Engineer: The target is death-on-curing protein from Pseudonocardiaceae, and the binder is a nanobody. Each chain is numbered sequentially.
Target sequence: MTQYLELDDLLYLISAALRQEPKSIVRDWGALESALHRPRSTVFGVDAYVTLDEKAASLLHALARNHPLLDGNKRLAWLAARMFYVYNDHDLRASDARTADTLVREVAEGKHDADRLAEVLRFWVVELQ
Starting nanobody, the first parent: QVQLQESGGGLEQPGGSLRLSCATSGVSLSKIIAGWYRQAPGKQRELVATFPRRKFPIYADFVEGRFTISRDNAKNTVYLQMNGLRPEDTAVYYCHAFLSDLRLRSFKVYWGQGTQVTVSS

Backbone model:
């Protein structure tokens, strides 16, 4: 069964990676929680995002686009997607940091929809043994 | 009150092993994200390993498969098994606990006092 992130996972990333307090950096809690729950969303009782890559992409896309934080949304989006893969026996390993940064920035700028993003992420996904 | 007490540090030779323990009180391990950090003299404290709610812990790249984080919920204790020790692993190792408070949309971070690991050159 798919393992999803919970709010405390995002708060952990904010603490450990961004080194910020939630109350000082979260701009919109509704936007944060909406992005968090995107991967498990359904339409008429059917998953809106079916594959692991589609679910990860929906999370990354929503965090980068919803602007839930005052700062660090792109970094949170990448780390959350990576954590989602790790929870599901995979990892997200970009060919290099600059390429990953460019992708996430382009998502934040609206240059990739979630389906296109899922296709790109698939090239960087590795299975954990 | 949440308290963390590390133990198991000491002097070891290169290639040797140590097992660090973090006895946790005041909270169940099931409610926290636990981790290990280290700080060498003159350096910033850095993540070694963390154990989120998932079965797959996350390790810093420098670990290179040599360390294993684990926990025993019944003993309320987190462990760091350190194998293949190197002189650059010399540091004070700190247990770290992250406890979210979703009602207040906040978190608290707790640190132990640290345990010294020294690997002779």
């Amino acid at each position: 069964m798919t393992q999803y992130l919970e709010l405390d996972d995002l708060l952990y990333l904010i603490s450990a990676a961004l080194r910020q307090e939630p109350k000082s950096i979260v701009r919109d809690w509704g936007a944060l929680e909406s992005a968090l729950h995107r991967p498990r969303s359904t339409v008429f009782g059917v998953d809106a995002y079916v594959t692991l890559d589609e679910k990860a992409a929906s999370l990354l896309h929503a965090l980068a686009r919803n602007h839930p934080l005052l700062d660090g949304n792109k970094r949170l989006a990448w780390l959350a997607a990576r954590m989602f893969y790790v929870y599901n026996d995979h990892d997200l390993r970009a060919s290099d940091a600059r390429t990953a940064d460019t992708l996430v920035r382009e998502v934040a700028e609206g240059k990739h929809d979630a389906d296109r993003l899922a296709e790109v992420l698939r090239f960087w996904v590795v299975e954990l043994q | 009150q949440v308290q963390l007490q590390e133990s198991g540090g000491g002097l070891e030779q290169p290639g040797g092993s140590l097992r660090l323990s973090c006895a946790t009180s005041g909270v169940s391990l099931s409610k926290i994200i636990a981790g290990w950090y280290r700080q060498a003299p003159g350096k910033q404290r850095e993540l070694v390993a963390t154990f989120p709610r998932r079965k797959f812990p996350i390790y810093a790249d420098f670990v290179e498969g040599r360390f294993t984080i684990s926990r025993d919920n019944a003993k309320n204790t987190v462990y760091l098994q350190m194998n293949g020790l190197r002189p650059e692993d010399t540091a004070v190792y700190y247990c770290h606990a992250f406890l979210s408070d979703l009602r207040l949309r906040s978190f608290k971070v707790y640190w132990g006092q640290g345990t010294q690991v020294t690997v002779s050159s």
Every structure and every binding result discussed here is computed by a structure prediction model; no assay has measured any of it.

Engineer: The first variant is F56K/R105Y. In CDR2, F56 packs on the target's V86 and D89. In CDR3, R105 packs on the target's W29 and forms a salt bridge with its E33. Do you estimate that this improves, impairs or maintains binding?

Analyst: It likely maintains binding, by prediction, so the parent stays. K56 forms a salt bridge with D89, while Y105 packs on L7 and W29 and hydrogen-bonds to E33. Binder H96 also gains packing on Y12, but binder R53 loses its salt bridge with D9. Gains and losses may simply offset.

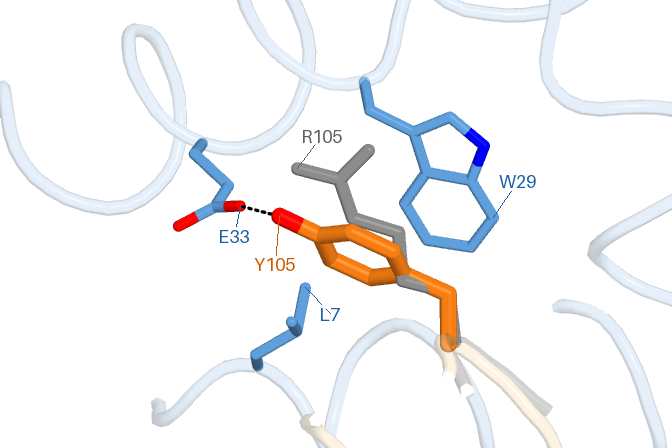
R105Y in close-up, with the old side chain gray, the new one orange and the target's L7, W29 and E33 blue. The close-ups each come from a single predicted structure, whose polar contacts are dashed; a bond that most other predictions lack is treated as absent in the text.

Engineer: Next is F56W/F98Y/S106K. F56 is as before. F98, in CDR3, packs on the target's L11, Y12 and S15, and nearby S106 only grazes L11 and P22. Better binder, worse binder, or equivalent?

Analyst: Equivalent, as predicted, and the parent stays. W56 shifts to D89, L128 and Q129, with a hydrogen bond to D89. Y98 keeps the old packing and adds D8, including a hydrogen bond. K106 finds no lasting partner, R53 loses D9 again, and binder F107 lets go of S15 and E21. Again, new contacts come at the cost of old ones.

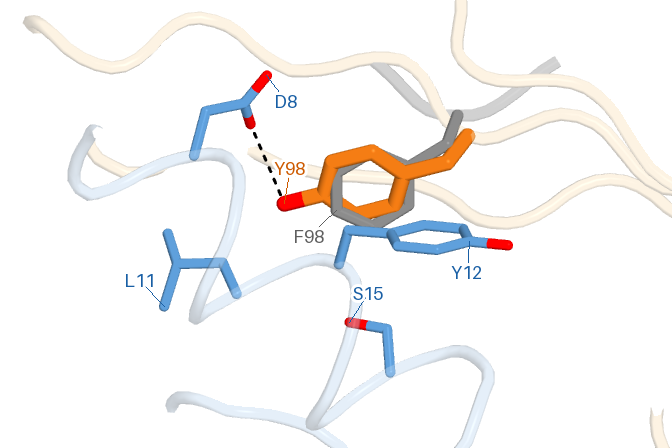
F98Y, shown with the target's D8, L11, Y12 and S15.

Engineer: Now F98D/R105K. F98 still sits against L11, Y12 and S15, and R105 against W29 and E33. What verdict do you give it for binding the target?

Analyst: Unfavourable; predicted binding goes down by a large margin, and the parent stays. The model cannot place this variant dependably, so there are no new contacts to read. A likely factor is D98, which puts a negative charge where an aromatic ring packed, but R105K changes alongside it.

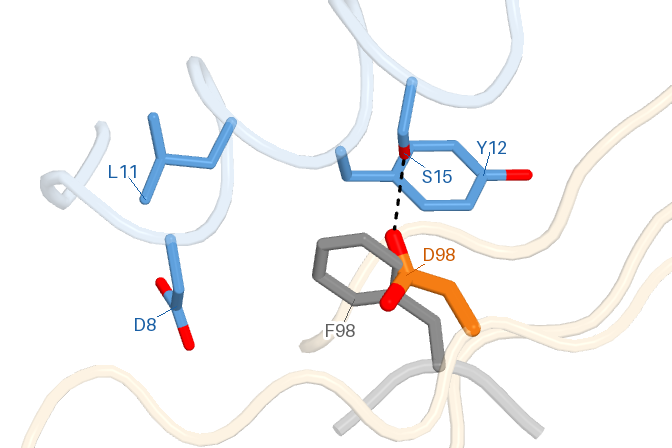
F98D, shown with the target's D8, L11, Y12 and S15.

Engineer: L102V/S106K/F107Y, all in CDR3. L102 packs on the target's L7 and D8, S106 grazes L11 and P22, and F107 packs on S15, E21 and P22. Up, down, or flat?

Analyst: Down, in the prediction, and the parent stays. The modelled placement is again unreliable, so the contacts cannot explain the loss. V102 is smaller than leucine and may fill less space, but three mutations arrive together and none can be singled out.

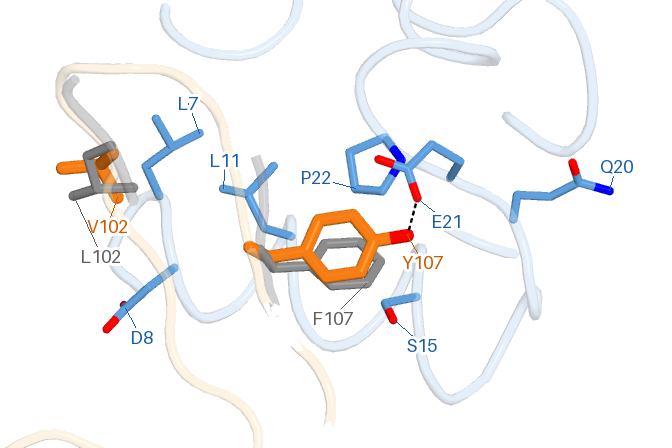
F107Y and L102V, shown with the target's L7, D8, L11, S15, Q20, E21 and P22.

Engineer: R53K/R105Y. In CDR2, R53 packs on the target's E6 and forms a salt bridge with D9, and R105 holds W29 and E33. Does this damage binding to the target?

Analyst: It does; predicted binding suffers, and the parent stays. No trustworthy pose emerges to show why. K53 keeps the positive charge, so loss of charge is not the explanation. R105Y was also part of the first variant, which held level, so R53K draws more suspicion, without proof.

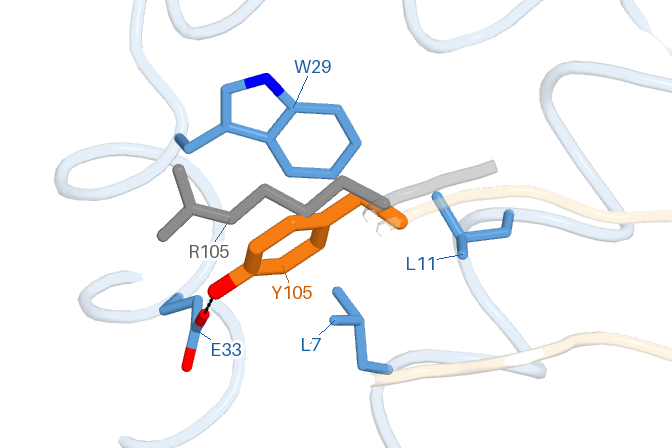
R105Y, shown with the target's L7, L11, W29 and E33.

Engineer: F107G/V109L. F107 packs on S15, E21 and P22, while V109, near the end of CDR3, hardly meets S15. Does this improve, impair or maintain binding?

Analyst: It likely improves binding, and the predicted gain is large, so this variant becomes the parent. G107 has no lasting contact, but L109 packs on S15 and A16. Framework Y37 now packs on A16 and hydrogen-bonds to the backbone of A16 and A17. Removing the bulky ring may let the surfaces sit closer, though the two mutations are not separated.

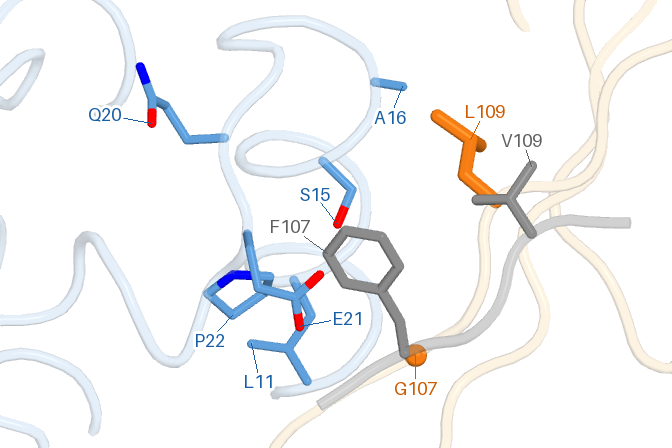
F107G and V109L, shown with the target's L11, S15, A16, Q20, E21 and P22.

Engineer: On this new parent, T50N/P52I in CDR2. T50 packs on and hydrogen-bonds to the target's Y12, and P52 packs on Y87. Better, worse, or equivalent?

Analyst: Worse binder, by prediction; the parent stays. N50 keeps the hydrogen bond but loses the packing on Y12. I52 adds M83 to Y87, yet binder I58 gives up M83. The gain at 52 may therefore be mostly an exchange, with less packing at 50.

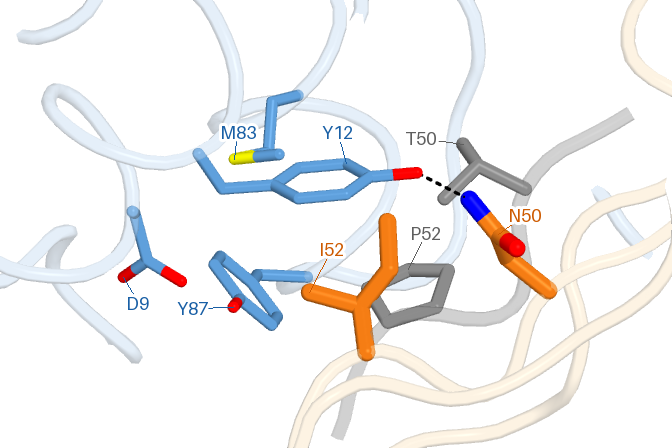
P52I and T50N, shown with the target's D9, Y12, M83 and Y87.

Engineer: I58Y/L102D. I58, in CDR2, packs on the target's R82, M83 and V86; L102 packs on L7 and D8. What is your verdict?

Analyst: Unfavourable; binding is predicted to go down, and the parent stays. Y58 gains a hydrogen bond to R82 but drops M83. D102 keeps only L7, and Y37 loses its bond to A17's backbone. An acidic side chain beside the target's D8 is a plausible problem, but I58Y may contribute.

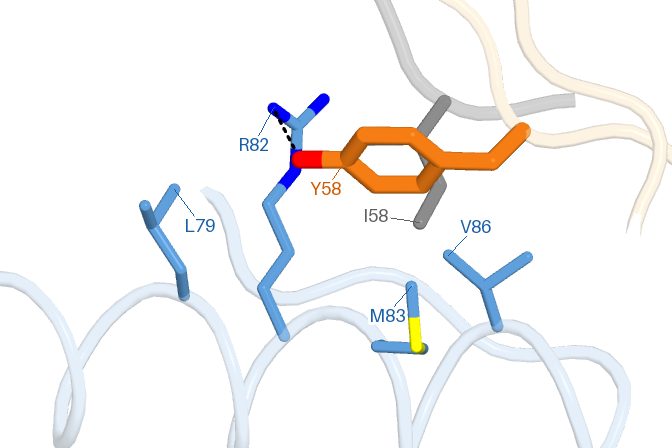
I58Y, shown with the target's L79, R82, M83 and V86.

Engineer: F56Y/P57T. In this parent, F56 packs on D89, L128 and Q129, while neighbouring P57 just brushes V86. Up, down, or flat?

Analyst: Up, in the prediction, and this variant becomes the parent. Y56 packs on V86 and Y87, and its side chain hydrogen-bonds to Y87's backbone. T57 changes little. P52 gains M83 and R53 gains Y87, while S100 loses D8. The likely benefit is a ring that can both pack and hydrogen-bond.

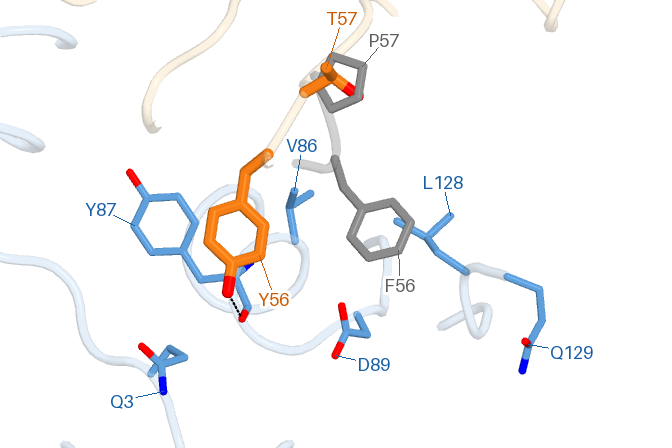
F56Y and P57T, shown with the target's Q3, V86, Y87, D89, L128 and Q129.

Engineer: Y56W/S106Y. Y56 has the contacts you just described, and S106 lightly touches L11, E21 and K23. Does this damage binding?

Analyst: It does; computed binding suffers, and the parent stays. W56 packs on Q3 and Y87 but loses V86 and the hydrogen bond to Y87's backbone. Y106 only brushes L11. The larger tryptophan probably does not replace what tyrosine offers, though S106Y could share the blame.

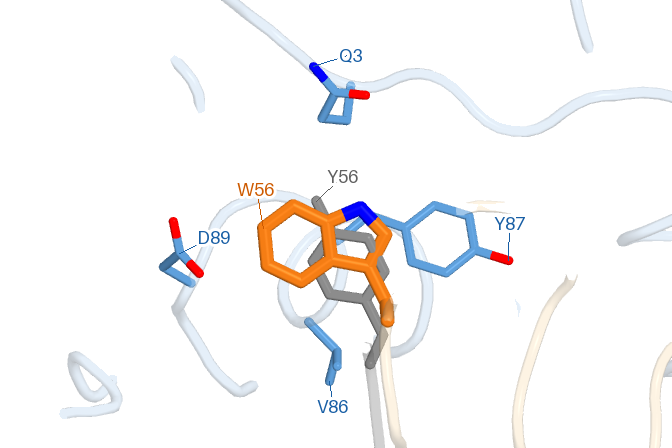
Y56W, shown with the target's Q3, V86, Y87 and D89.

Engineer: R53W/R105K. R53 now forms a salt bridge with D9 and both packs on and hydrogen-bonds to the target's Y87. R105 still holds W29 and E33. Improves, impairs, or maintains?

Analyst: Likely impairs, with a large predicted loss; the parent stays. W53 packs on D8 instead, and being uncharged it cannot form the salt bridge with D9. K105 keeps both of arginine's contacts, so the contacts point towards position 53 without settling it.

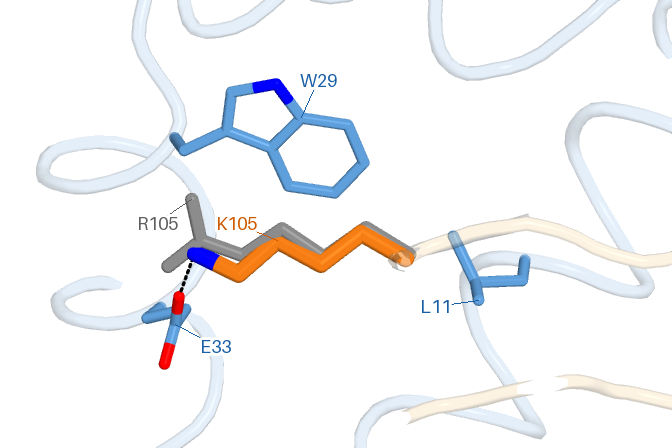
R105K, shown with the target's L11, W29 and E33.

Engineer: Y56I/L102M/R105L changes three contact residues: Y56 at V86 and Y87, L102 at L7 and D8, R105 at W29 and E33. Better, worse, or equivalent?

Analyst: Much the worse binder, as predicted, so the parent stays. I56 still packs on V86 and Y87 but loses the hydrogen bond. M102 trades D8 for L11, and L105 keeps W29 without the salt bridge. Fewer polar contacts is a reasonable inference, with no way to divide the loss.

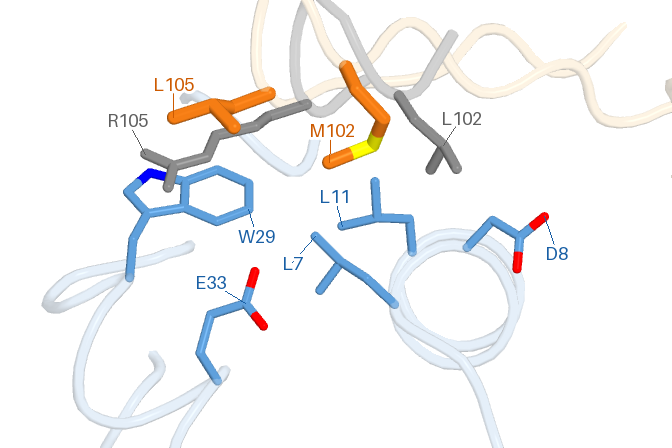
R105L and L102M, shown with the target's L7, D8, L11, W29 and E33.

Engineer: I33V/I58M/L104Q. I33, in CDR1, packs on Y12; I58 packs on M83 and V86; L104, in CDR3, uses its backbone to hydrogen-bond to the target's K23. Your verdict?

Analyst: Favourable; predicted binding goes up, and this variant becomes the parent. V33 still packs on Y12, and M58 packs on R82 and M83. Q104 keeps the backbone bond and adds another hydrogen bond to K23. That polar side chain is a likely contributor, but the mutations are not tested apart.

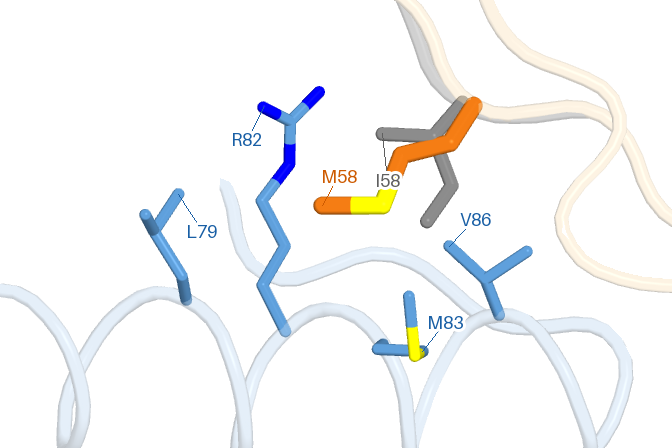
I58M, shown with the target's L79, R82, M83 and V86.

Engineer: P52E/R53L/F98Y. P52 packs on M83 and Y87. R53 packs on Y87, forms a salt bridge with D9 and hydrogen-bonds to Y4's backbone. F98 packs on L11, Y12 and S15. Up, down, or flat?

Analyst: Down, and far down in the prediction; the parent stays. E52 sits near D9 with the same charge, and L53 touches only D8. Y98 keeps all of F98's packing. R54 picks up salt bridges with D8 and D9, which evidently do not compensate. Charge repulsion at 52 and lost charge at 53 are both plausible causes.

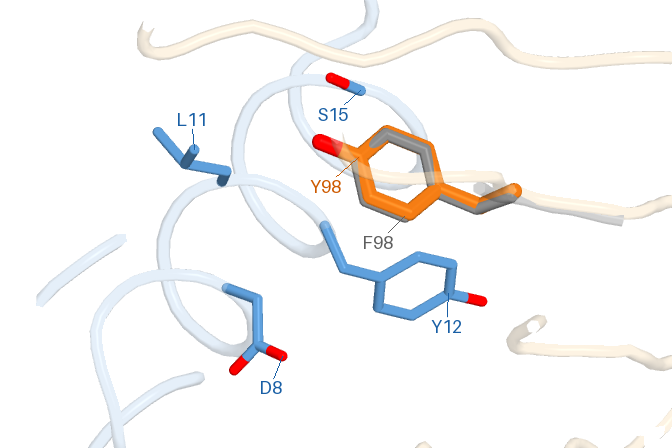
F98Y, shown with the target's D8, L11, Y12 and S15.

Engineer: Y56S/F98M replaces two aromatics: Y56 at V86 and Y87, and F98 at L11, Y12 and S15. Does it damage binding?

Analyst: It does; predicted binding suffers badly, and the parent stays. S56 keeps only packing on Y87, and M98 loses S15, although L109 picks that residue up. Loss of aromatic surface is the likely theme, with the two positions inseparable.

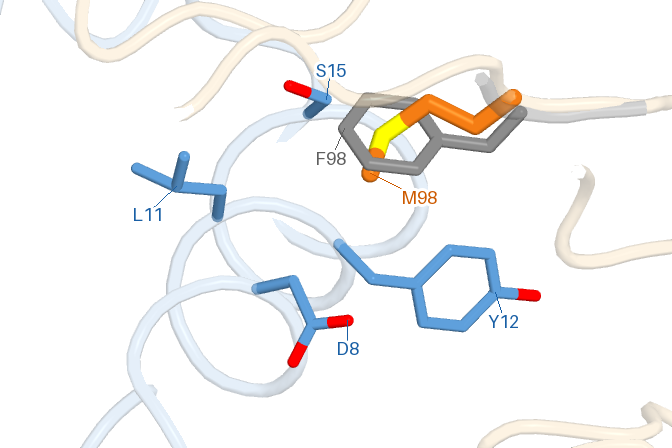
F98M, shown with the target's D8, L11, Y12 and S15.

Engineer: R53I/H96Y. R53 holds Y4's backbone, D9 and Y87; H96, in CDR3, packs on and hydrogen-bonds to Y12. Improves, impairs, or maintains?

Analyst: Likely impairs, by a wide predicted margin, so the parent stays. Y96 keeps both contacts with Y12, but I53 barely meets D8. R54 takes over D8, D9 and Y87, yet Y37 loses A16 packing and A17's backbone, and T50 loses packing on Y12. Losing the charge at 53 is the likelier cause.

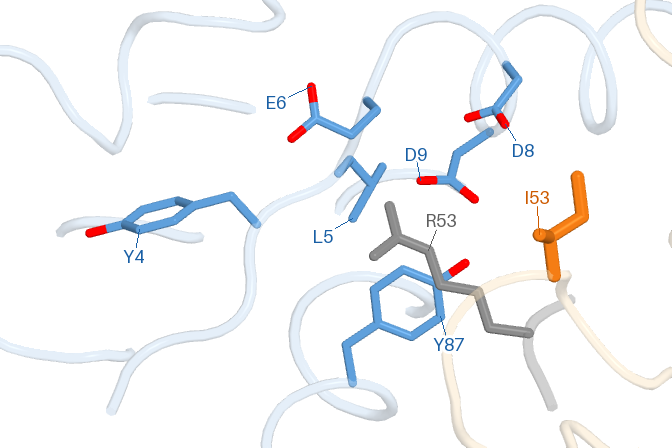
R53I, shown with the target's Y4, L5, E6, D8, D9 and Y87.

Engineer: S100K/R105T, both in CDR3. S100 barely reaches D8, and R105 now packs on W29 alone. Better, worse, or equivalent?

Analyst: A far worse binder, in the prediction; the parent stays. K100 does form a salt bridge with D8, but T105 swaps W29 for L7. L102 loses L7 and D8, and Q104 loses its backbone bond to K23. The new charge pair apparently does not repay those losses.

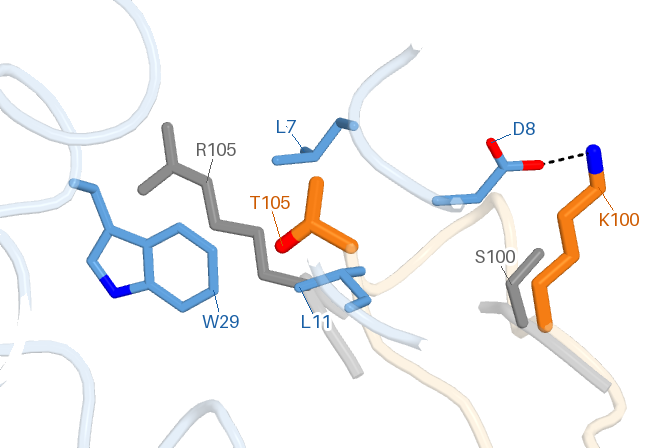
R105T and S100K, shown with the target's L7, D8, L11 and W29.

Engineer: Y56V/Y59K in CDR2. Y56 packs on V86 and Y87 and hydrogen-bonds to Y87's backbone; Y59 uses its own backbone to bond to R82. What is your verdict?

Analyst: Unfavourable; binding is predicted to go down, and the parent stays. V56 keeps the packing but cannot make the side-chain hydrogen bond. K59 keeps its backbone bond. The missing bond at 56 is the likelier reason, though Y59K is not cleared.

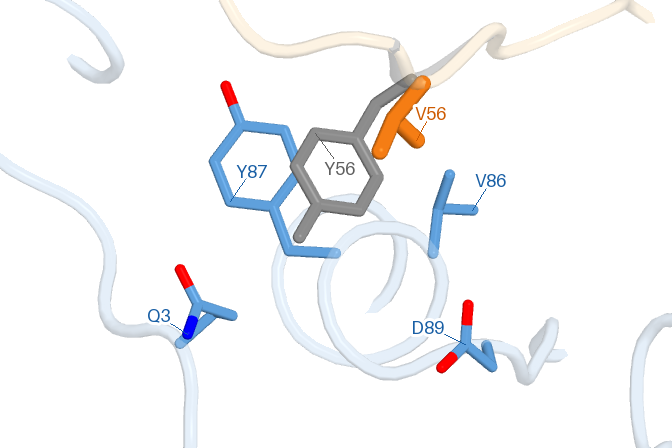
Y56V, shown with the target's Q3, V86, Y87 and D89.

Engineer: Which design finishes on top?

Analyst: The I33V/I58M/L104Q variant, which also carries F107G/V109L and F56Y/P57T. It is predicted to bind far better than the start.
Final sequence: QVQLQESGGGLEQPGGSLRLSCATSGVSLSKIVAGWYRQAPGKQRELVATFPRRKYTMYADFVEGRFTISRDNAKNTVYLQMNGLRPEDTAVYYCHAFLSDLRQRSGKLYWGQGTQVTVSS

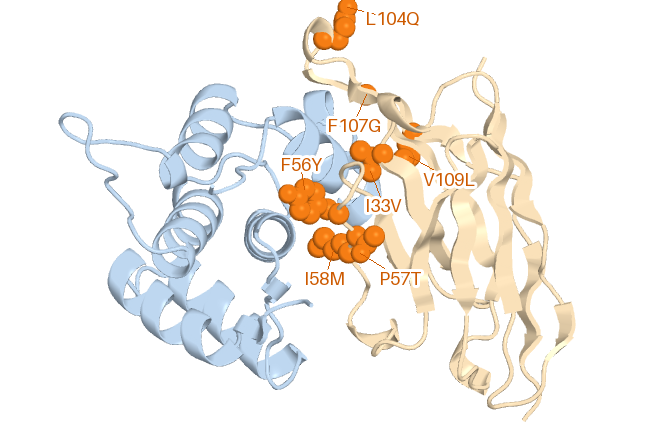
The whole final complex, target pale blue and binder pale orange, with side chains that differ from the start as orange spheres.

Engineer: So what does this target want from a binder?

Analyst: The predictions favor arginine at 53, facing D9 and Y87: lysine, tryptophan, leucine and isoleucine all appear in losing variants. At 56 they favor tyrosine, which packs on V86 and Y87 and bonds to Y87's backbone; every replacement of it loses, always alongside another mutation.

At 98, keep an aromatic against L11, Y12 and S15. Phenylalanine is the safe choice; tyrosine holds level once and loses once in company, and aspartate and methionine appear only in large losses. Leucine at 102 suits L7 and D8, with valine, aspartate and methionine all in losing variants. Arginine at 105 is best kept for W29, though tyrosine was once tolerated.

Small glycine at 107 with leucine at 109 accompanies the largest gain, and glutamine at 104 suits K23. Avoid acidic side chains near D8 and D9, and don't count on a new salt bridge to pay for lost packing. Most mutations came in groups, so these are leanings, not isolated effects.